The target is an ABC transporter from Alphaproteobacteria, possibly a single domain of it.

Target sequence: MINSDIELIGLSKNYGANKIVRDIDLDIPQGEFVSILGPSGCGKTTTLNMIAGFTAPTSGQIRVRGHDQAGVPPERRKIGLVFQNYALFPHMTVGENVAFGLKMQRKGRAEIDNQVEKSLRSVHLDHLKDRYPKELSGGQQQRTALARAIAPKPSLLLLDEPLSNLDLKLREAMRIELKEVQQELGITFVYVTHDQEEAMAMSDRVVVMHEGIIAQVGSPRAESYQSASYPAAAK

Starting nanobody, numbered sequentially along the chain: EVQLVESGGGLVQTGGSLRLSCTASGSISGFVVMGWYRQVPGTQYELVAGITIQGEKAYEDSVKGRFTISRDNAKNTLYLQMNSLKPEDTGMYYCAGLAYGAPEYSWGQGTQVTVSS

Here is the predicted structure of the unmutated complex.
Amino acid sequence: MINSDIELIGLSKNYGANKIVRDIDLDIPQGEFVSILGPSGCGKTTTLNMIAGFTAPTSGQIRVRGHDQAGVPPERRKIGLVFQNYALFPHMTVGENVAFGLKMQRKGRAEIDNQVEKSLRSVHLDHLKDRYPKELSGGQQQRTALARAIAPKPSLLLLDEPLSNLDLKLREAMRIELKEVQQELGITFVYVTHDQEEAMAMSDRVVVMHEGIIAQVGSPRAESYQSASYPAAAK
Amino acid sequence: EVQLVESGGGLVQTGGSLRLSCTASGSISGFVVMGWYRQVPGTQYELVAGITIQGEKAYEDSVKGRFTISRDNAKNTLYLQMNSLKPEDTGMYYCAGLAYGAPEYSWGQGTQVTVSS
Repeated sequence: MINSDIELIGLSKNYGANKIVRDIDLDIPQGEFVSILGPSGCGKTTTLNMIAGFTAPTSGQIRVRGHDQAGVPPERRKIGLVFQNYALFPHMTVGENVAFGLKMQRKGRAEIDNQVEKSLRSVHLDHLKDRYPKELSGGQQQRTALARAIAPKPSLLLLDEPLSNLDLKLREAMRIELKEVQQELGITFVYVTHDQEEAMAMSDRVVVMHEGIIAQVGSPRAESYQSASYPAAAK
Repeated sequence: EVQLVESGGGLVQTGGSLRLSCTASGSISGFVVMGWYRQVPGTQYELVAGITIQGEKAYEDSVKGRFTISRDNAKNTLYLQMNSLKPEDTGMYYCAGLAYGAPEYSWGQGTQVTVSS
């Protein structure tokens, strides 16, 4: 019944003498919205990259749904990804971008079209299917990236500062949208951010990283989160 | 600034093969998406083949089954293997990609591919 979706066990990453992630342990329950909060250089993006399989750990283990990820290439991890810069193909339409990963799954054209339509409806973008990324606002590009990431029905979603390029009003609107999408999908979201307000507003749990270690793990409503214990850049 | 440099273009007869290479001044492992684009004179650019950091690949319908995109992080190189070339494949081929955190795509200078009848 209870199960972890992601387990980090003694996880470390060094680049030469630089210890970027330093022997961290973390257990992320299935179906939660979990934020990894910290300043630039704290190890949050490196940790996300190790979960995705882009970077091998120096030591330690990553398990996803109980399965060790050592040697598993990124394409076999079944993880959806949303990047800060959205990573859209500029000469593909919205619909074509969303379909990109589905073509790898050996699905028929009708099934691909249906999944694309469903994914675009879930982010309220179905009316822009034939538009190109240049024709979209930043919020619409973010929604396209989200639709692309969820269309293959991943087991979990990793988001790397996906709202950082949006203005303040649009960030507020997109925070609500992201939480609603997570609740509808019921899958684990791991959200990397330096923005404490985003983490507190959206997350079931917040993981605070500082200088390569996990400094704190807790709920947004816990009193331990309402103090100045968060390692933010000189605020 | 990451620079992308293409090579491997040239003149080839119909039915022939070419392999295009694209190297980066930094590491290609830092690109979240990369692709090969082509422009036939008088037309818009089109994506010929794309690859994501996760290894997902997609191809323009007209090249599917004939062209293969691949990414070799150890050699810091993106490849396009082009087989069974046709005169309509003639054009300038560009390597392009979006580096992690970058605001815009980086583009190479292009390499000419010419397929004779």

Every structure and binding outcome here is a prediction drawn from a modeled interface, and none has been measured.

## Step 1: Q54M+Y100W

Q54M+Y100W is expected to reduce affinity relative to the starting nanobody, our first reference (the best design so far). In CDR2, Gln54 lies against target Phe54, Pro74 and Leu81 and hydrogen-bonds to the backbone of target Ile79. Methionine keeps the packing and a main-chain bond to target Glu75, but lacks the amide needed for the Ile79 bond.

In CDR3, Tyr100 touches target Thr45 and Phe83 and hydrogen-bonds to Asp160. Tryptophan retains these contacts and also reaches target Asn49 and Phe54. The added surface may fail to repay the lost hydrogen bond, though either substitution could be responsible. Neither is kept.

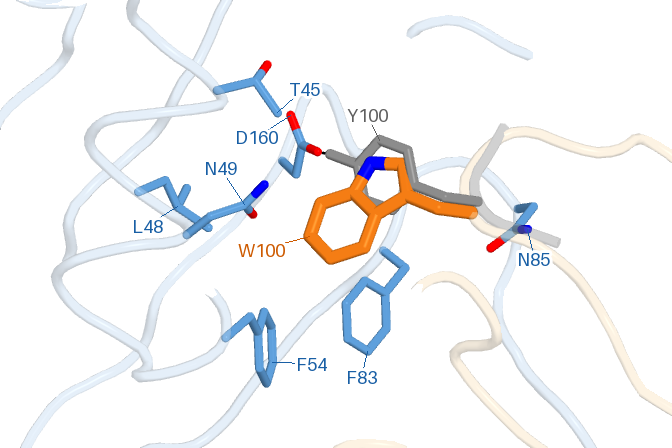
Y100W near target Thr45, Asn49, Phe54, Phe83 and Asp160, with the old side chain gray, the new one orange and target residues blue. The close-ups each come from a single predicted structure, whose polar contacts are dashed; the description keeps to bonds found in a majority of the models.

## Step 2: Y100W+Y105M

Y100W+Y105M comes out far behind in the prediction. In the reference, CDR3 Tyr105 rests on target Pro90 and hydrogen-bonds to the backbone of Leu88. Methionine has neither the ring nor the hydroxyl for this job, while tryptophan again adds bulk near target Asp160. The variant cannot be placed reliably on the target, so these explanations rest on the old contacts alone. The reference stands.

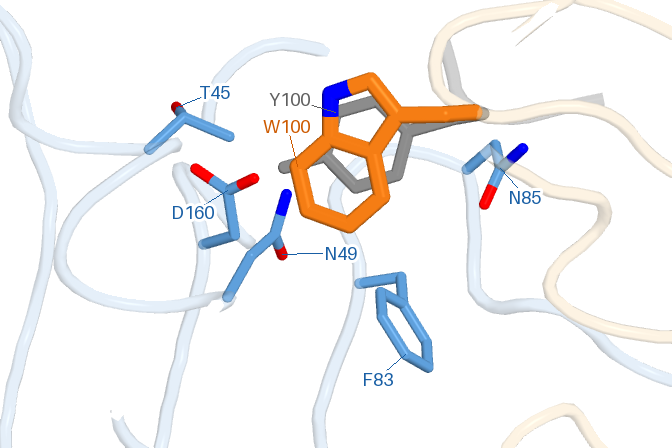
Y100W beside target Thr45, Phe83 and Asp160.

## Step 3: L98Y+Y105K

L98Y+Y105K is predicted to destabilize the complex severely. CDR3 Leu98 normally fits against target Asn85 and Ala87, where a tyrosine ring may be too large. Lysine at binder position 105 trades the aromatic ring on target Pro90 for a flexible, charged chain. With no dependable model of the bound variant, both explanations remain inferences, and the pair is dropped.

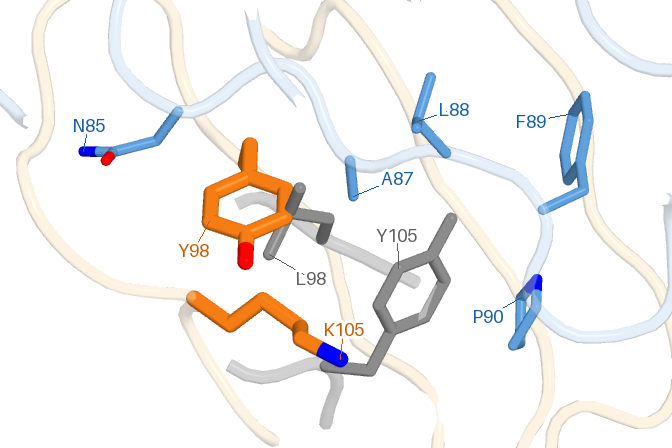
L98Y+Y105K along the target loop bearing Asn85, Ala87, Leu88 and Pro90.

## Step 4: V33F+A58F

V33F+A58F is expected to hurt greatly. In the reference, CDR1 Val33 meets target Ala87 and Phe89, and CDR2 Ala58 meets target Phe100. Phenylalanine matches the nonpolar character of these partners, but a hydrophobic substitution also needs room. Crowding at either site is plausible, although the variant's binding mode is too uncertain to show it. Both small residues stay.

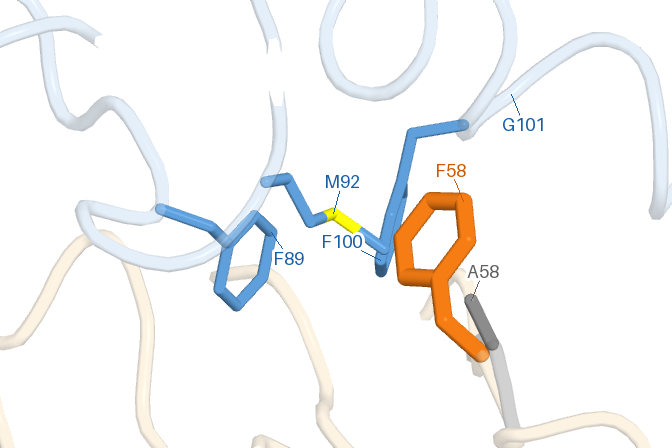
A58F, overlaid on the reference pose, near target Phe89, Met92, Phe100 and Gly101.

## Step 5: G50T+L98F

With G50T+L98F, the design falls far behind in the prediction. CDR2 Gly50 only grazes target Phe89 and Phe100, and there may be no space there for a branched threonine. Phenylalanine at binder position 98 puts a rigid ring where leucine fitted against target Asn85 and Ala87. No trustworthy bound arrangement emerges to distinguish these possibilities, and the reference is unchanged.

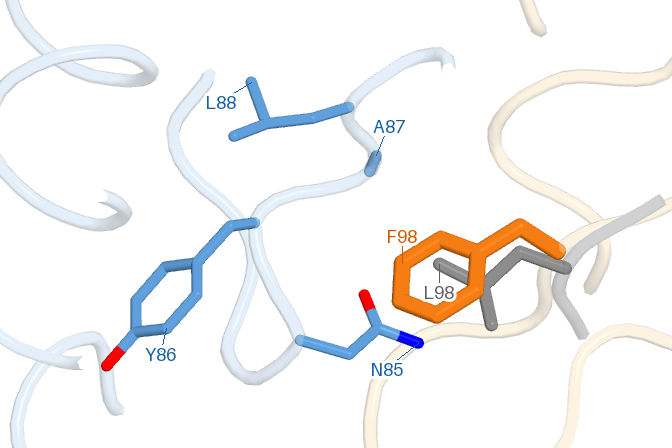
L98F, superimposed on the reference pose, beside target Asn85, Tyr86, Ala87 and Leu88.

## Step 6: Y100V+G101D

Y100V+G101D comes out about level in the prediction. Valine gives up the tyrosine's contacts with target Thr45, Phe83 and Asp160, and its backbone forms a hydrogen bond to target Asn85. Binder residue 101 only brushes Asn85, as either glycine or aspartate. Perhaps the tyrosine contributes less than its contacts suggest, or the new bond compensates for it. Without a predicted gain, the pair is not carried forward.

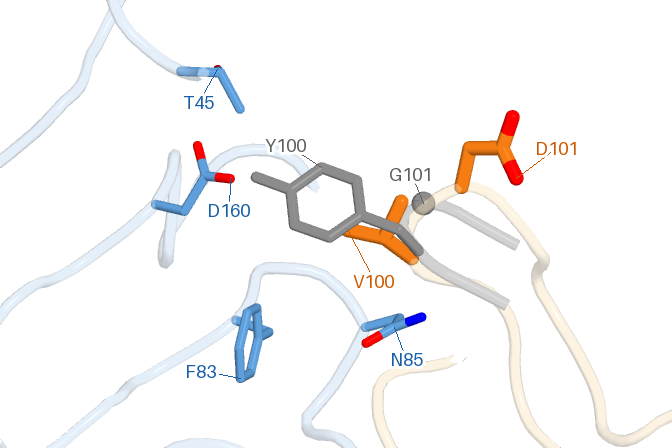
Y100V+G101D with target Thr45, Phe83, Asn85 and Asp160.

## Step 7: G50Y+I51L

G50Y+I51L is expected to reduce affinity sharply. Binder Gly50 and Ile51 both make only marginal contact with target Phe89 and Phe100, and the variant has no reliable placement. Light contact does not imply a cavity waiting to be filled: tyrosine, like threonine earlier, may need space that only glycine leaves free. An effect of Leu51 cannot be excluded. The starting nanobody remains the reference.

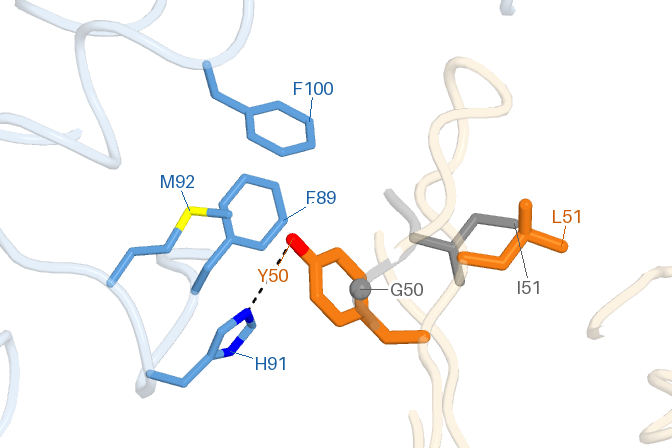
G50Y+I51L near target Phe89, His91, Met92 and Phe100.

## Step 8: E56I+A58G

E56I+A58G is expected to enhance affinity. In the reference, CDR2 Glu56 holds a charged side chain against the nonpolar ring of target Phe100. Isoleucine keeps that contact with pure hydrocarbon, which plausibly avoids the cost of drawing a carboxylate out of water.

Meanwhile, binder residue 58 loses its methyl group and most of its contact with the same ring. This could relieve crowding or could be a tolerated loss, so the credit belongs to the pair. Both substitutions enter the new reference.

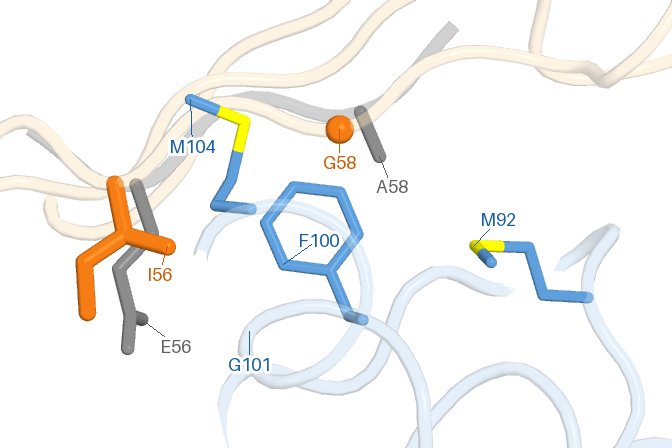
E56I+A58G beside target Met92, Phe100, Gly101 and Met104.

## Step 9: V32G+G55S

V32G+G55S is predicted to destabilize the complex substantially. CDR1 Val32 nestles against target Phe83 and Ala87, which glycine can scarcely reach. Binder residue 55 remains at the fringe of target Glu75 as serine. Lost hydrophobic packing is the visible explanation, though replacing Gly55 could also strain the CDR2 loop, since glycine permits backbone angles that other residues resist. Neither substitution is retained.

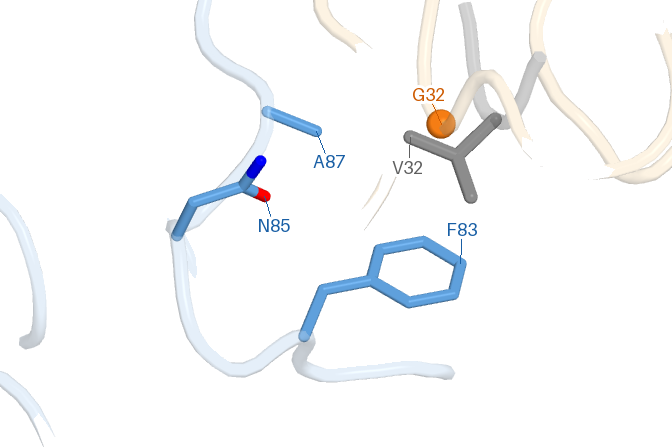
V32G next to target Phe83, Asn85 and Ala87.

## Step 10: V32L+K57T

V32L+K57T is expected to leave affinity about unchanged. Leucine covers target Phe83 and Ala87 as valine does, consistent with a site that accepts a moderate aliphatic side chain. CDR2 Lys57 lies along target Met104, whereas the shorter threonine only skims Met104 and Phe100. Either both substitutions matter little or their effects cancel. The reference stays as it is.

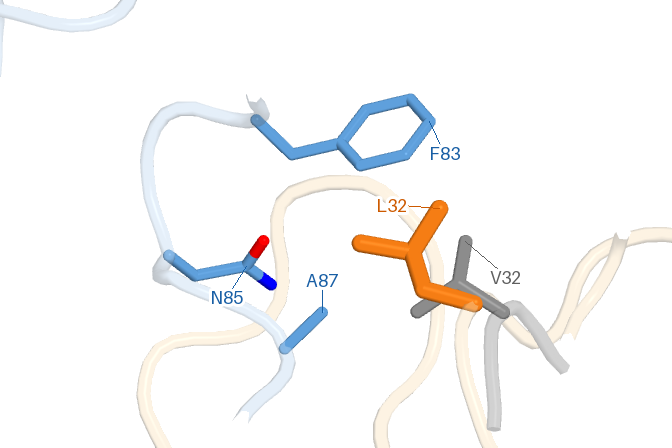
V32L next to target Phe83, Asn85 and Ala87.

## Step 11: K57T+Y100R

K57T+Y100R comes out far ahead in the prediction. In the reference, binder Tyr100 contacts target Thr45, Phe83 and Asp160, with a hydrogen bond to the aspartate. Arginine gives up Thr45 but stays against Phe83, hydrogen-bonds to target Asn49 and forms a salt bridge with Asp160. Its chemistry suits this mixed site: a long chain can lie on an aromatic ring while the positive guanidinium group serves polar and acidic partners.

Thr57 again loosens the contact with target Met104. Because K57T was part of a neutral pair in step 10, arginine is the likelier source of the gain, although it is never tested alone. Both substitutions join the reference.

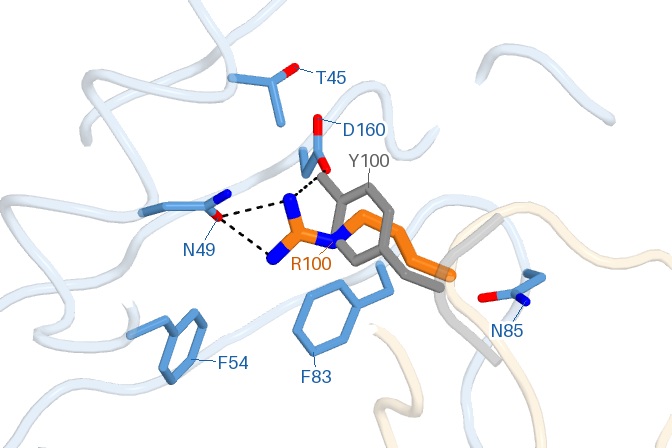
Y100R among target Thr45, Asn49, Phe83 and Asp160.

## Step 12: I51R+R100P

I51R+R100P is expected to hurt badly. Proline makes no persistent contact with the target, so the salt bridge to Asp160, the hydrogen bond to Asn49 and the packing against Phe83 all disappear. Its ring may also constrain CDR3. Binder Arg51, like the isoleucine before it, hardly meets target Phe89 and Phe100 and offers no visible compensation. The result fits an important role for Arg100, which the reference keeps along with Ile51.

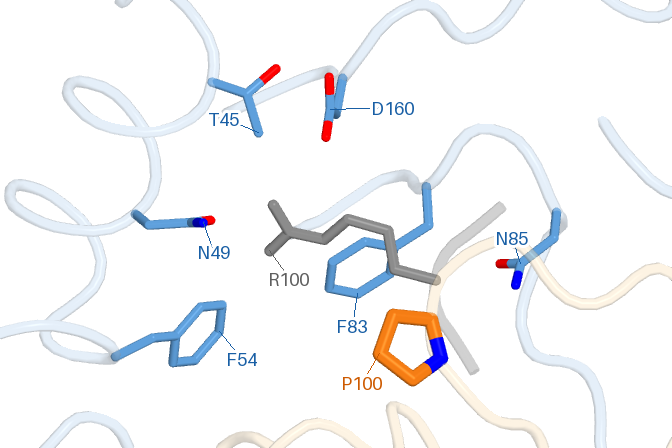
R100P among target Thr45, Asn49, Phe83 and Asp160.

## Step 13: L98I+Y105N

For L98I+Y105N, a large reduction in affinity is expected. Isoleucine still touches target Ala87 but loses leucine's contact with Asn85, showing that even isomers pack differently. Asparagine still meets target Pro90 but lacks the tyrosine's hydrogen bond to the Leu88 backbone, probably because it is too short. Either loss may loosen the hold of CDR3 on this target loop, and the pair is set aside.

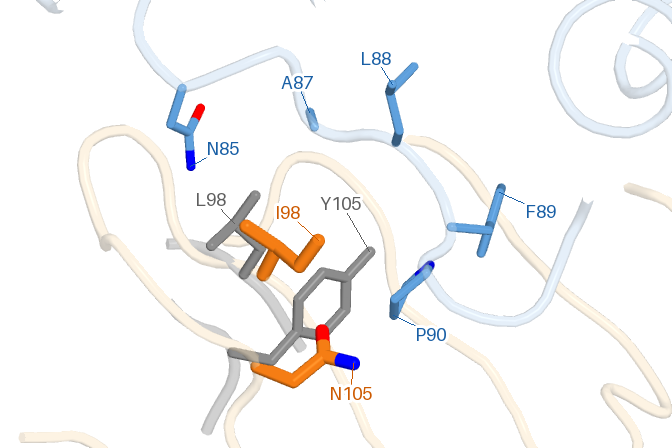
L98I+Y105N along target Asn85, Ala87, Leu88 and Pro90.

## Step 14: V32W+Q54D

V32W+Q54D is predicted to destabilize the complex strongly. Tryptophan may overfill the site by target Phe83 and Ala87 that accommodates valine or leucine. Aspartate cannot donate a side-chain hydrogen bond as glutamine can to the target Ile79 backbone, and it would bring charge toward target Phe54, Pro74 and Leu81. The bound structure is too uncertain to confirm either idea, and the reference holds.

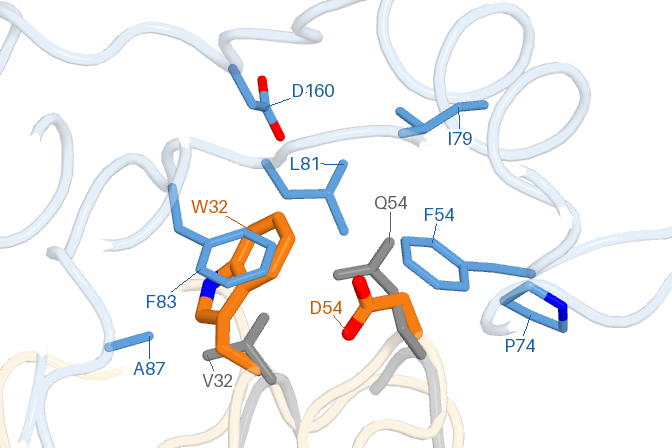
V32W+Q54D with target Phe54, Pro74, Ile79, Leu81, Phe83 and Ala87.

## The resulting design

The best design is the reference from step 11, E56I+K57T+A58G+Y100R. It comes out far ahead of the starting nanobody in the prediction, with a confidently modeled interface.

Final sequence: EVQLVESGGGLVQTGGSLRLSCTASGSISGFVVMGWYRQVPGTQYELVAGITIQGITGYEDSVKGRFTISRDNAKNTLYLQMNSLKPEDTGMYYCAGLARGAPEYSWGQGTQVTVSS

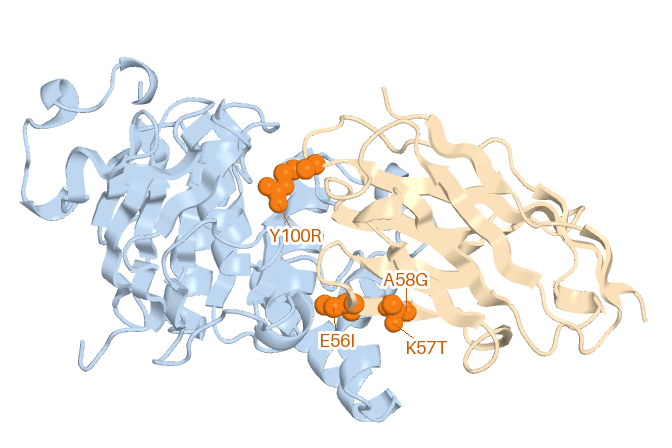
The whole final complex, with the target pale blue, the binder pale orange and the side chains of E56I+K57T+A58G+Y100R as orange spheres.

## What this target wants

The predictions favor arginine at binder position 100, facing target Asp160, Asn49 and Phe83. They also favor a hydrophobic residue at position 56, where isoleucine meets target Phe100 and Met104 in the final model, accompanied by Thr57 and Gly58. Binder Gln54 and Tyr105 appear worth preserving, as each combines packing with a hydrogen bond to the target backbone.

Around target Phe83, Asn85, Ala87 and Phe89, the favored binder side chains are modest and aliphatic: valine or leucine at 32, valine at 33 and leucine at 98. Other binder contacts persist but are untested. Thr52 and Ile53 lie against target aromatic rings, the backbones of Ala99 and Ala102 bond to target Asn85, framework Tyr37, Tyr45 and Trp107 gather around target His91, and Leu47 meets target Phe89 and Met92.

The predictions disfavor designs with aromatic rings at binder positions 32, 33, 58 or 98, threonine or tyrosine in place of Gly50, glycine at 32, proline at 100, or replacements for Gln54 and Tyr105. Since every substitution comes paired with another, each of these preferences is an inference about the individual position.